A minibinder against a Halomonas C40 family peptidase

We begin with an 83-residue minibinder that lays its second helix across a C40 family peptidase from Halomonas. The target sequence may represent just one domain of that protein.

Target: MTPLEFAAGAIGTPFRPHGRGPDYYDCYGLVAKAYREVLGLELPDYVSEYPRFKDHDRLSEVVAGACVHDWQAVDDPQPMDAVVIYRGGRPMHIGLYLGDGQVLHIEHGIEAVAEPVTAFRIEGFYRPRKARPCA

Starting design: MKFIVPAKNLEELKKAIKSKNKTALALFLAYYLKKGKEEPATDFDISKEGDEVHLYFKRGGKNYVADFYITEDGKVAFTVNEQ

Predicted complex (target, then binder):
């Protein structure tokens, strides 16, 4: 399965906090599902890190910690790289880079959608430091 | 059948047609077709002839082409046909 094929199947899936697919996703759940389906890789599950979805300070801390410890920043983004996106001045949102300037993402209030990189205030692009093959 | 793209998507799709952006066109098509509860599209390929872009894909064991172009009045249109 290619990144584009995964994204085409995911388009229009509704949002749910802690959604991990296939019926619902949250922003991280969409990225994690893509890694499982496209690469056969298991990413860390951050559910215990943000028990209150609307706690913006805690969510920003979880994203910042993941960017330092679990992910490597990259200068030349490639398909499958994670995209960290600002919301309200904080790097609290994550999407999946598909190549060709397109980002797959989902957040509260929308279904899964692809939008151009120019639609976002991007903090950075990241590739996982630690990932394990799925069993 | 011919479809006219909503105004909110217009400028991004014009850019995608001009640049032959397979990813952008495939994902717009996937969104548009998802409303019909169709099976996911796969095997995307793209070609451009003049000002028209042809997006090839498979769905439900059949081959299709979506033809995208910019109309004379500055809108984006596309058709989807089984090959």
């Amino acid at each position: 399965m290619t990144p584009l094929e995964f994204a085409a199947g995911a388009i229009g899936t509704p949002f749910r906090p802690h959604g991990r697919g296939p019926d619902y996703y949250d922003c991280y759940g969409l990225v994690a599902k893509a890694y499982r389906e496209v690469l056969g890789l298991e990413l860390p599950d951050y559910v215990s890190e943000y028990p209150r979805f609307k706690d913006h300070d805690r969510l920003s801390e979880v994203v910042a910690g993941a960017c330092v410890h679990d992910w490597q920043a990259v200068d030349d983004p490639q398909p499958m790289d994670a995209v960290v996106i600002y919301r309200g001045g904080r790097p609290m949102h994550i999407g999946l880079y598909l190549g060709d300037g397109q980002v797959l993402h989902i957040e509260h209030g929308i279904e899964a959608v692809a939008e151009p990189v120019t639609a976002f205030r991007i903090e950075g692009f990241y590739r996982p430091r630690k990932a394990r093959p799925c069993a | 059948m011919k479809f006219i793209v909503p105004a909110k998507n217009l400028e991004e799709l014009k850019k995608a047609i001009k640049s032959k952006n397979k990813t952008a066109l495939a994902l717009f098509l996937a969104y548009y077709l998802k409303k019909g509860k169709e099976e996911p599209a796969t095997d995307f390929d793209i070609s451009k002839e003049g000002d028209e872009v042809h997006l090839y894909f498979k769905r439900g064991g059949k081959n299709y082409v979506a033809d995208f172009y910019i109309t004379e009045d500055g809108k984006v249109a596309f058709t989807v046909n089984e090959q």

One end of the binder's second helix, around T23 and A24, meets the target's L98, D100 and Q102. The middle, from A26 to Y31, rests on a hydrophobic patch made of the target's L4, A7, A8, I11 and A114, and K34 reaches the target backbone at G9 and I11. After the helix, a binder loop carrying T42, D43 and F44 runs alongside the target's L4, E5 and A8.

The structures here are models, and every effect on binding is predicted from them, not measured. In each round we make a mutation in the working design, the best one so far, and compare the two.

1. We start with A24->L, in the binder's second helix, where the alanine lies against the target's Q102. The mutation is computed to be unfavorable, and we keep alanine. Leucine still touches Q102, but the neighborhood shifts: the binder's N21 loses its hydrogen bond to the backbone of target D100, and binder L27 moves off A7 toward L98 and Q102. The larger side chain probably nudges the helix out of its seat.

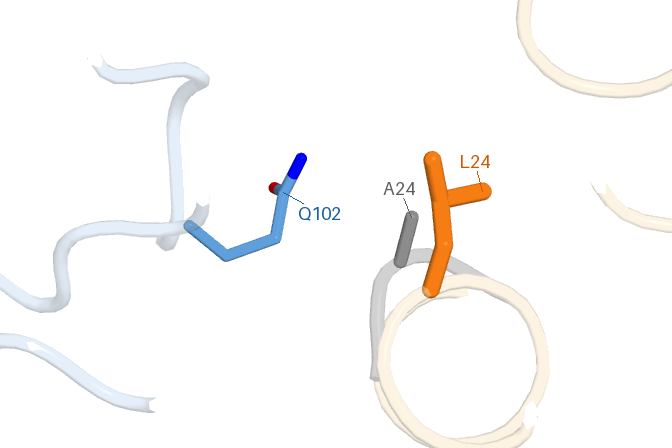
A24->L beside the target's Q102, with the old side chain in gray, the new one in orange and the target in blue. Here and below, any dashes link polar atoms that lie close in one sampled model; only those that persist from model to model count as bonds in the text.

2. Next is D43->K, in the loop after that helix. The aspartate's backbone hydrogen-bonds to the target's E5, which puts two negative side chains close together. Predicted affinity rises, and K43 joins the working design. The backbone bond survives, and binder Y31 gains a contact with the target's G12. Lysine forms no salt bridge with E5 in the model, so the likely benefit is relief from charge repulsion.

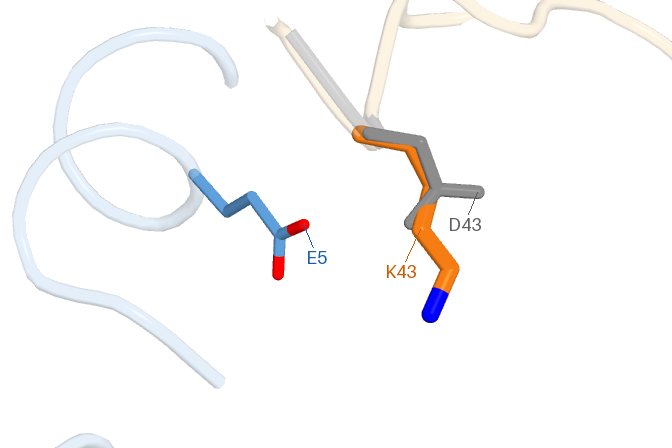
D43->K and the target's E5.

3. Now we move to the binder's first helix for E12->N. In the working design, this glutamate only grazes the target's P116. The variant scores below the working design, so E12 stays. Asparagine actually sits more closely against P116, and the contacts leave the loss unexplained. It is generally a poorer helix former than glutamate, which may play a part.

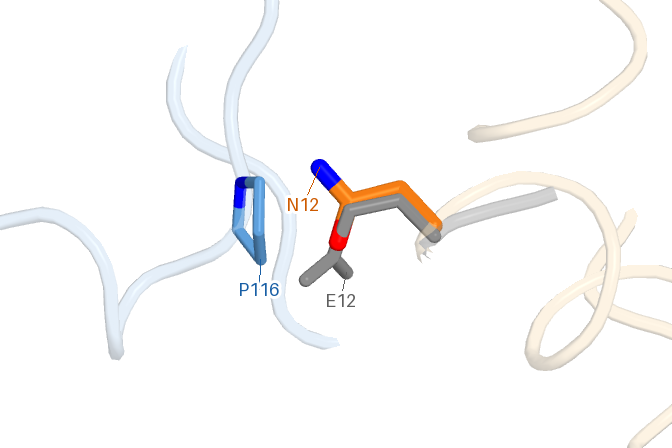
E12->N near the target's P116.

4. T23->N takes us near the start of the second helix. The threonine nestles among the target's L98, D100 and Q102, and hydrogen-bonds to D100 through both its side chain and its backbone. Predicted binding is sharply reduced, and threonine remains. Asparagine touches L4 and D100 and bonds to the backbone of L98 and G99, but it gives up the original bonds to D100 and the packing against L98 and Q102. Threonine's compact pairing of a hydroxyl and a methyl seems to suit this partly polar, partly greasy spot in a way an amide cannot.

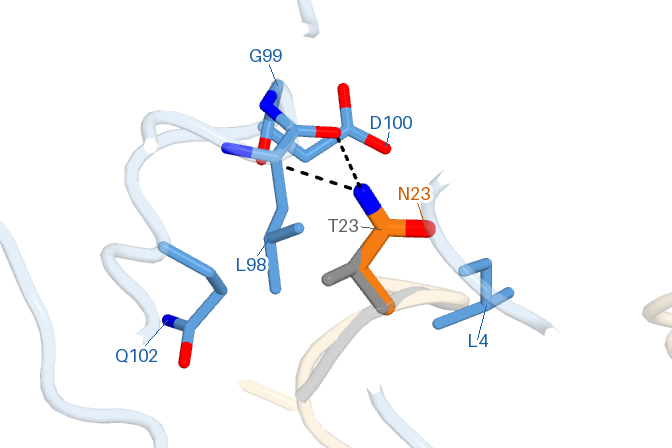
T23->N among the target's L4, L98, G99, D100 and Q102.

5. With Y31->F we take the hydroxyl off a ring farther along the helix. The tyrosine covers the target's I11 and G12 and hydrogen-bonds to E111. This is predicted to weaken binding, so we hold on to tyrosine. Phenylalanine keeps I11 but loses G12 and has no way to bond to E111, while binder K34 lets go of the I11 backbone. A ring with a polar tip may be the better match for this edge of the hydrophobic patch.

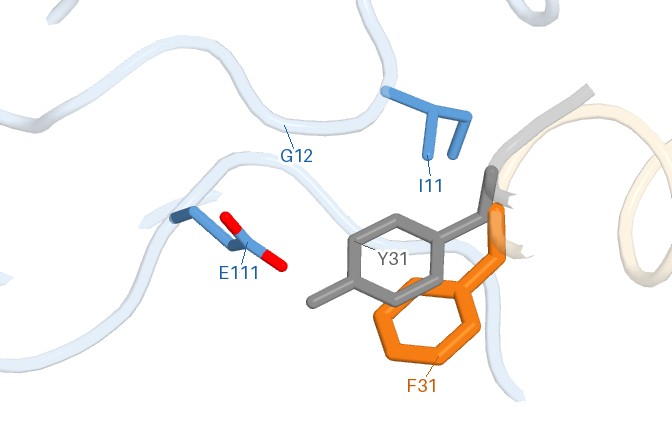
Y31->F with the target's I11, G12 and E111.

6. We return to the alanine resting on the target's Q102, this time with A24->T. Predicted affinity falls steeply, and the mutation is set aside. Threonine makes a hydrogen bond to Q102, as does binder E12. Yet we see the same disturbance as with leucine: N21 loses its bond to the target's D100, and L27 slides off A7. Binder T23 also parts from L98. A polar and a nonpolar replacement have now each lost ground, which suggests that the trouble is added bulk.

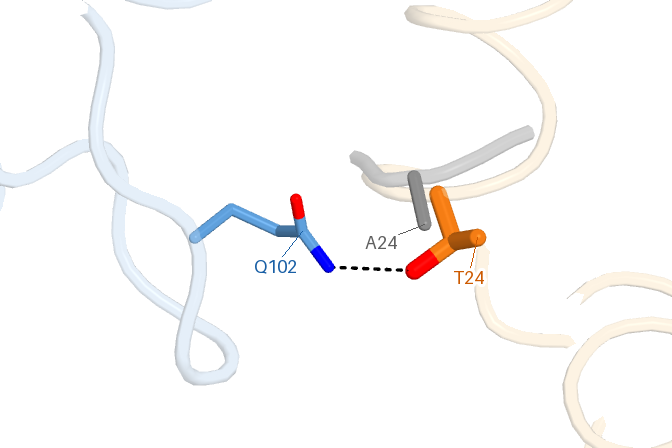
A24->T beside the target's Q102.

7. L27->M is at the center of the helix's binding face, where leucine touches the target's L4, A7, A8, I11 and A114. The mutation is computed to be favorable, and the working design now carries M27 along with K43. Methionine keeps all those partners and reaches L98 as well. Around it, binder A30 picks up I11, P40 meets G9, and K34 trades its hydrogen bonds to the target backbone for contact with G12. A longer, unbranched, flexible side chain probably fills this hydrophobic hollow more completely.

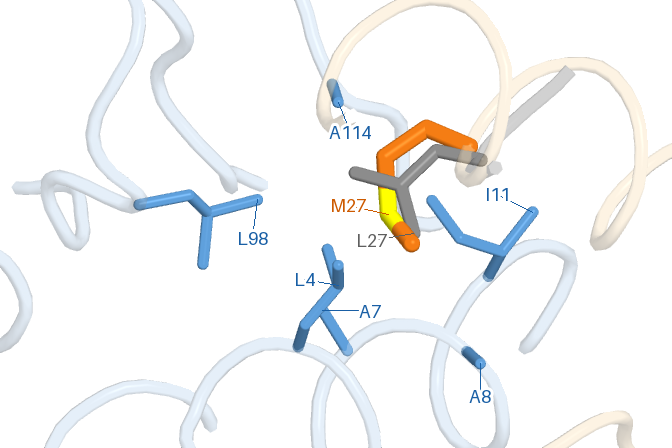
L27->M amid the target's L4, A7, A8, I11, L98 and A114.

8. Then comes Y31->Q. In the new working design, the tyrosine's steady partner is the target's I11. Predicted binding is reduced, and Y31 stays. Glutamine still reaches I11, but binder K35 loses a salt bridge that the working design makes with the target's E111, and T23 loses its backbone bond to D100. Neither a bare ring nor a polar chain has matched tyrosine, so the position may benefit from having both features together.

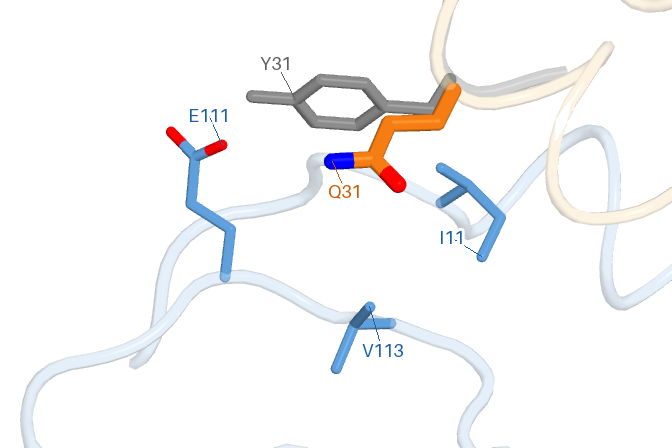
Y31->Q with the target's I11, E111 and V113.

9. N81->R lies in the binder's fourth strand, where the asparagine has no lasting contact with the target. Predicted binding is essentially unchanged, and we leave the working design as it is. Arginine finds no partner either, so its charge and length presumably have little to act on.

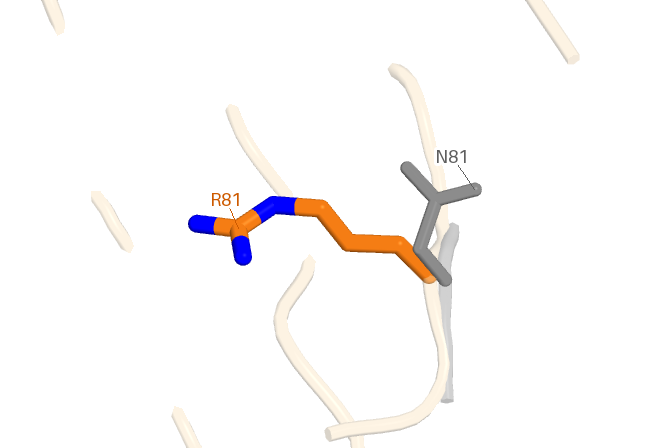
N81->R, with no target residue near enough to be drawn.

10. Back on the second helix, we try A26->L, at an alanine that sits against the target's L4. The variant scores far below the working design and is dropped. Although leucine is larger, it only brushes L4. Binder M27 also loses L4, and T23 loses its backbone bond to D100. The likely explanation is that the helix lies very close to the target here, and extra bulk pries the surfaces apart.

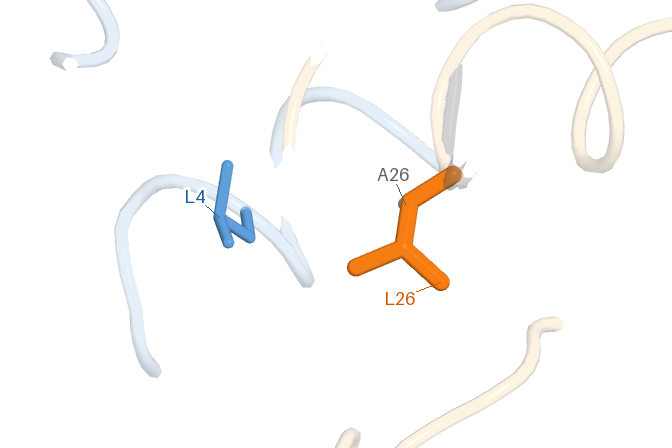
A26->L next to the target's L4.

11. One helical turn along is A30->V. This alanine touches the target's A8 and I11. Predicted affinity falls, so we retain alanine. Valine keeps both partners, but contacts loosen on either side of it: binder T23 loses its backbone bond to D100, K34 leaves G12, and K35 separates from E111. A side chain that branches so near the backbone may be too wide for the gap, and it is also less comfortable in a helix.

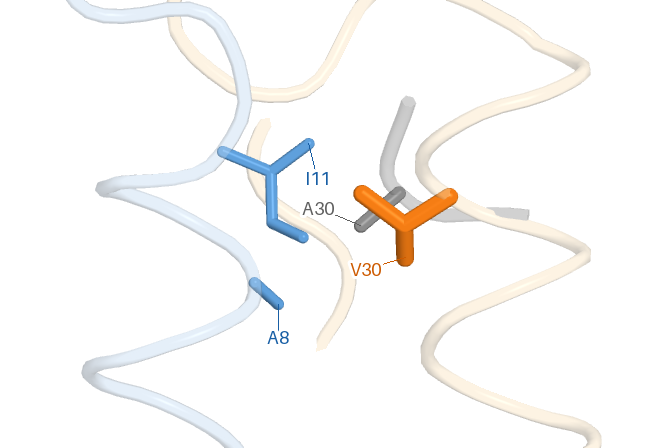
A30->V against the target's A8 and I11.

12. Now consider T23->Y. At this stage the threonine touches the target's L4, L98, D100 and Q102 and is hydrogen-bonded to D100. The mutation is computed to be strongly unfavorable, and T23 is kept. The variant cannot be placed reliably on the target, so we have no new contacts to interpret. Taken with the asparagine result, this suggests a snug site that depends on threonine's size and shape.

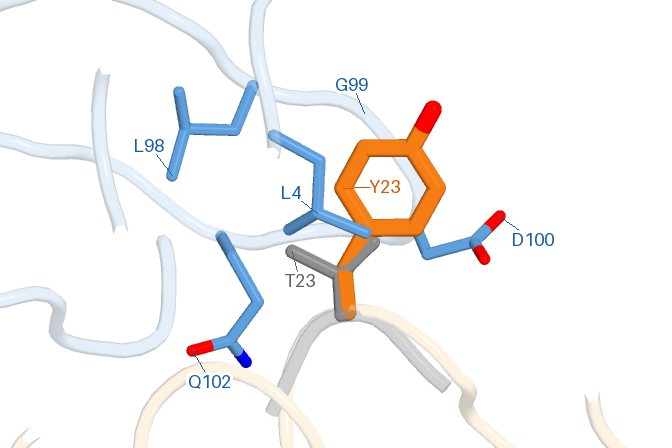
T23->Y with the target's L4, L98, G99, D100 and Q102.

13. T42->S removes a methyl group from a binder loop residue that leans on the target's E5. The variant scores about level with the working design, which keeps its threonine. Serine makes the same contact with E5, so the methyl appears to contribute little here.

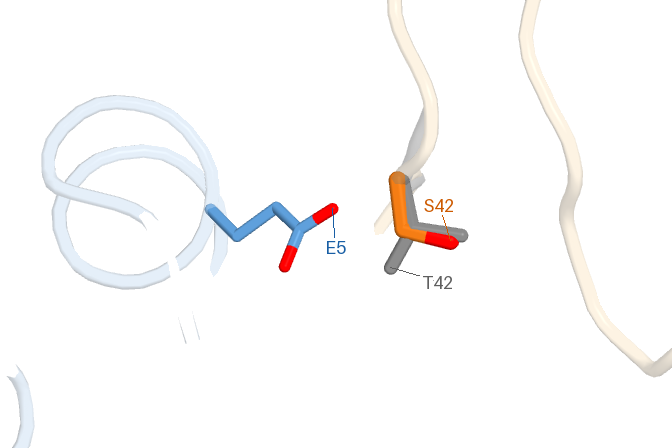
T42->S beside the target's E5.

14. With A26->W we revisit the alanine facing the target's L4. This is predicted to weaken binding greatly, and alanine stays. Tryptophan does touch both L4 and E5, and binder K34 regains its bonds to the target backbone. But just as with leucine, M27 loses L4 and T23 loses its backbone bond to D100, and here A30 also comes off I11. Whatever the big ring gains for itself, it seems to cost its neighbors more.

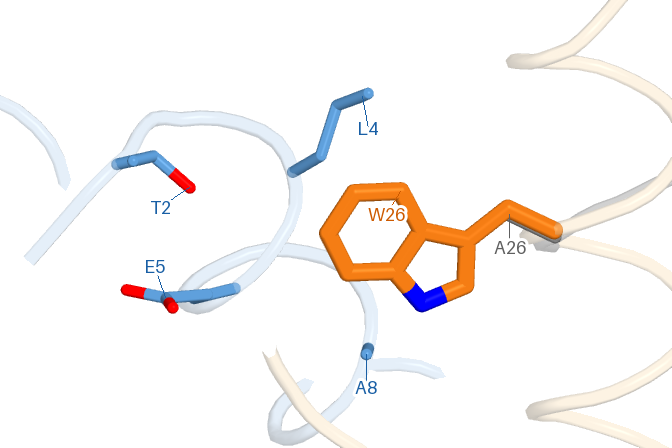
W in place of A26, near the target's T2, L4, E5 and A8.

15. K34->E reverses a charge toward the far end of the second helix, where the lysine lies against the target's G12. Predicted affinity drops a long way, and we keep lysine. No trustworthy bound arrangement emerges for the variant, so any explanation is tentative. In several other models, lysine hydrogen-bonds to the target backbone at G9 and I11. Glutamate cannot donate such bonds, and its negative charge may be unwelcome near those carbonyl oxygens.

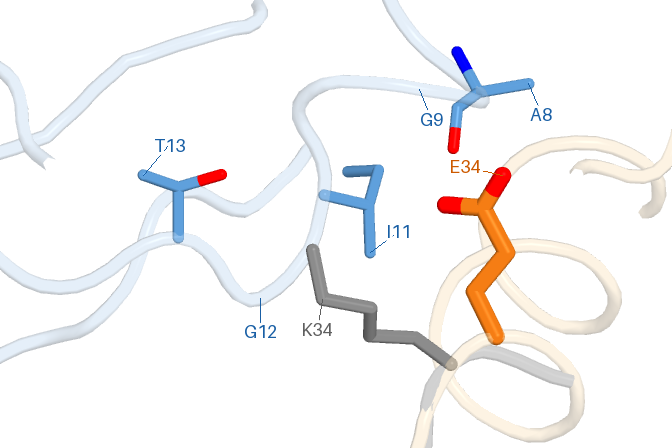
K34->E, laid onto the earlier design's pose, with the target's A8, G9, I11, G12 and T13.

16. K20->A trims a lysine in the loop before the second helix, a residue with no consistent target contact. Predicted binding stays about the same, and the mutation is not carried forward. Alanine does not engage the target either, which suggests that this side chain matters little to the interface.

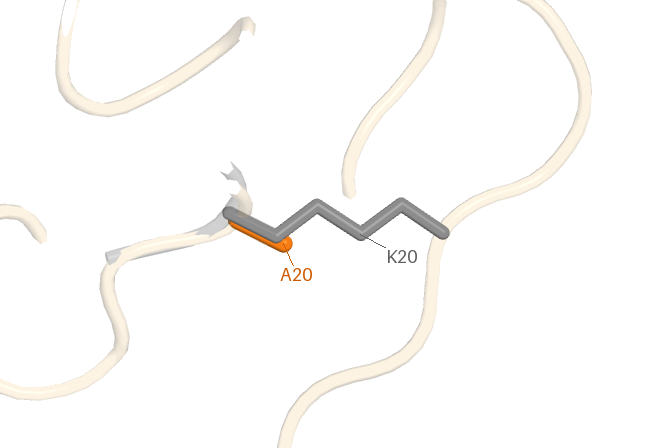
K20->A, with no target residue within drawing range.

17. We go back to the loop after the helix for K43->Q. The lysine's contact is a hydrogen bond from its backbone to the target's E5. Predicted affinity holds roughly steady, so K43 remains. Glutamine preserves that bond, while binder N21 and K22 pick up contacts with D100 and L4 to no evident benefit. Since a neutral residue does about as well, the gain in round 2 probably came from removing the negative charge.

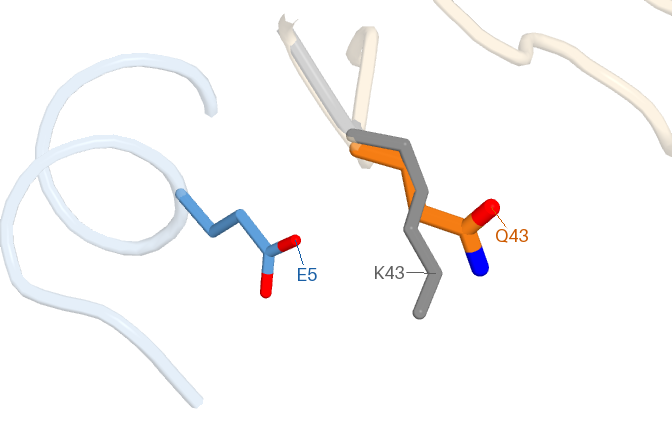
K43->Q and the target's E5.

18. K43->H puts a ring at that same position, again replacing the lysine whose backbone bonds to the target's E5. This variant scores on a par with the working design, and we stay with lysine. The backbone bond persists, and binder K22 again touches L4. Lysine, glutamine and histidine differ considerably, so their similar showing suggests that the backbone makes the useful contact and the side chain mainly needs to avoid repelling E5.

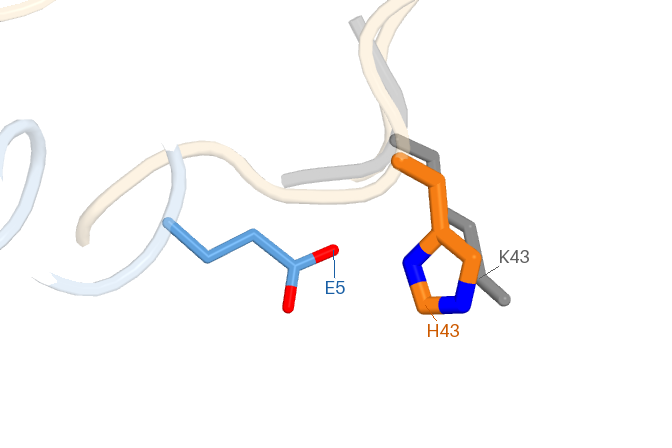
K43->H and the target's E5.

The best design overall is therefore the starting sequence with L27->M/D43->K. It scores far above the start, and its interface is modeled with confidence.

Final design: MKFIVPAKNLEELKKAIKSKNKTALAMFLAYYLKKGKEEPATKFDISKEGDEVHLYFKRGGKNYVADFYITEDGKVAFTVNEQ

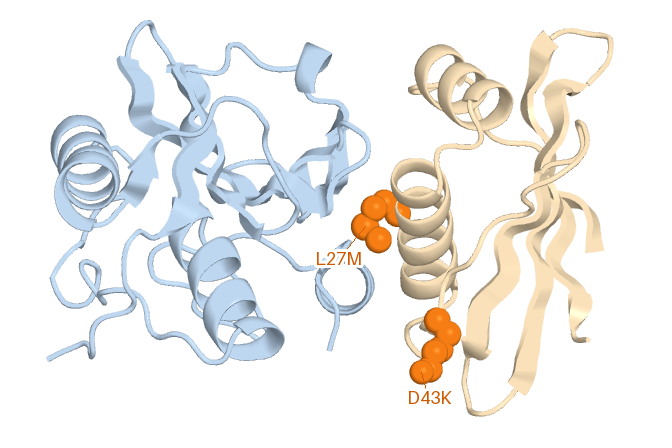
The final complex, with the target in pale blue, the binder in pale orange and the side chains changed by L27->M/D43->K as orange spheres.

So what does this target want from a binder? The predictions favor a helix seated closely on the hydrophobic patch around the target's L4, A7, A8 and I11. At its center, binder position 27 does better with methionine than leucine, reaching L98 as well as A114. Position 23 favors threonine, which combines a tight fit with hydrogen bonds to the target's D100. Positions 24, 26 and 30 favor alanine: every larger residue tried there reduces predicted binding, even when it makes a new contact of its own.

Farther along, the predictions favor tyrosine at binder position 31, over the target's I11, and lysine at 34, by G12. Glutamate also does better than asparagine at 12, though the contacts do not show why. The binder's K35 pairs with the target's E111 and its F44 rests on L4 and A8, but neither was varied. Positions 20, 42 and 81 tolerate the substitutions tried, and 43 does about equally well with lysine, glutamine or histidine. What the models advise against is bulk where the helix lies closest to the target, and negative charge at binder positions 34 and 43.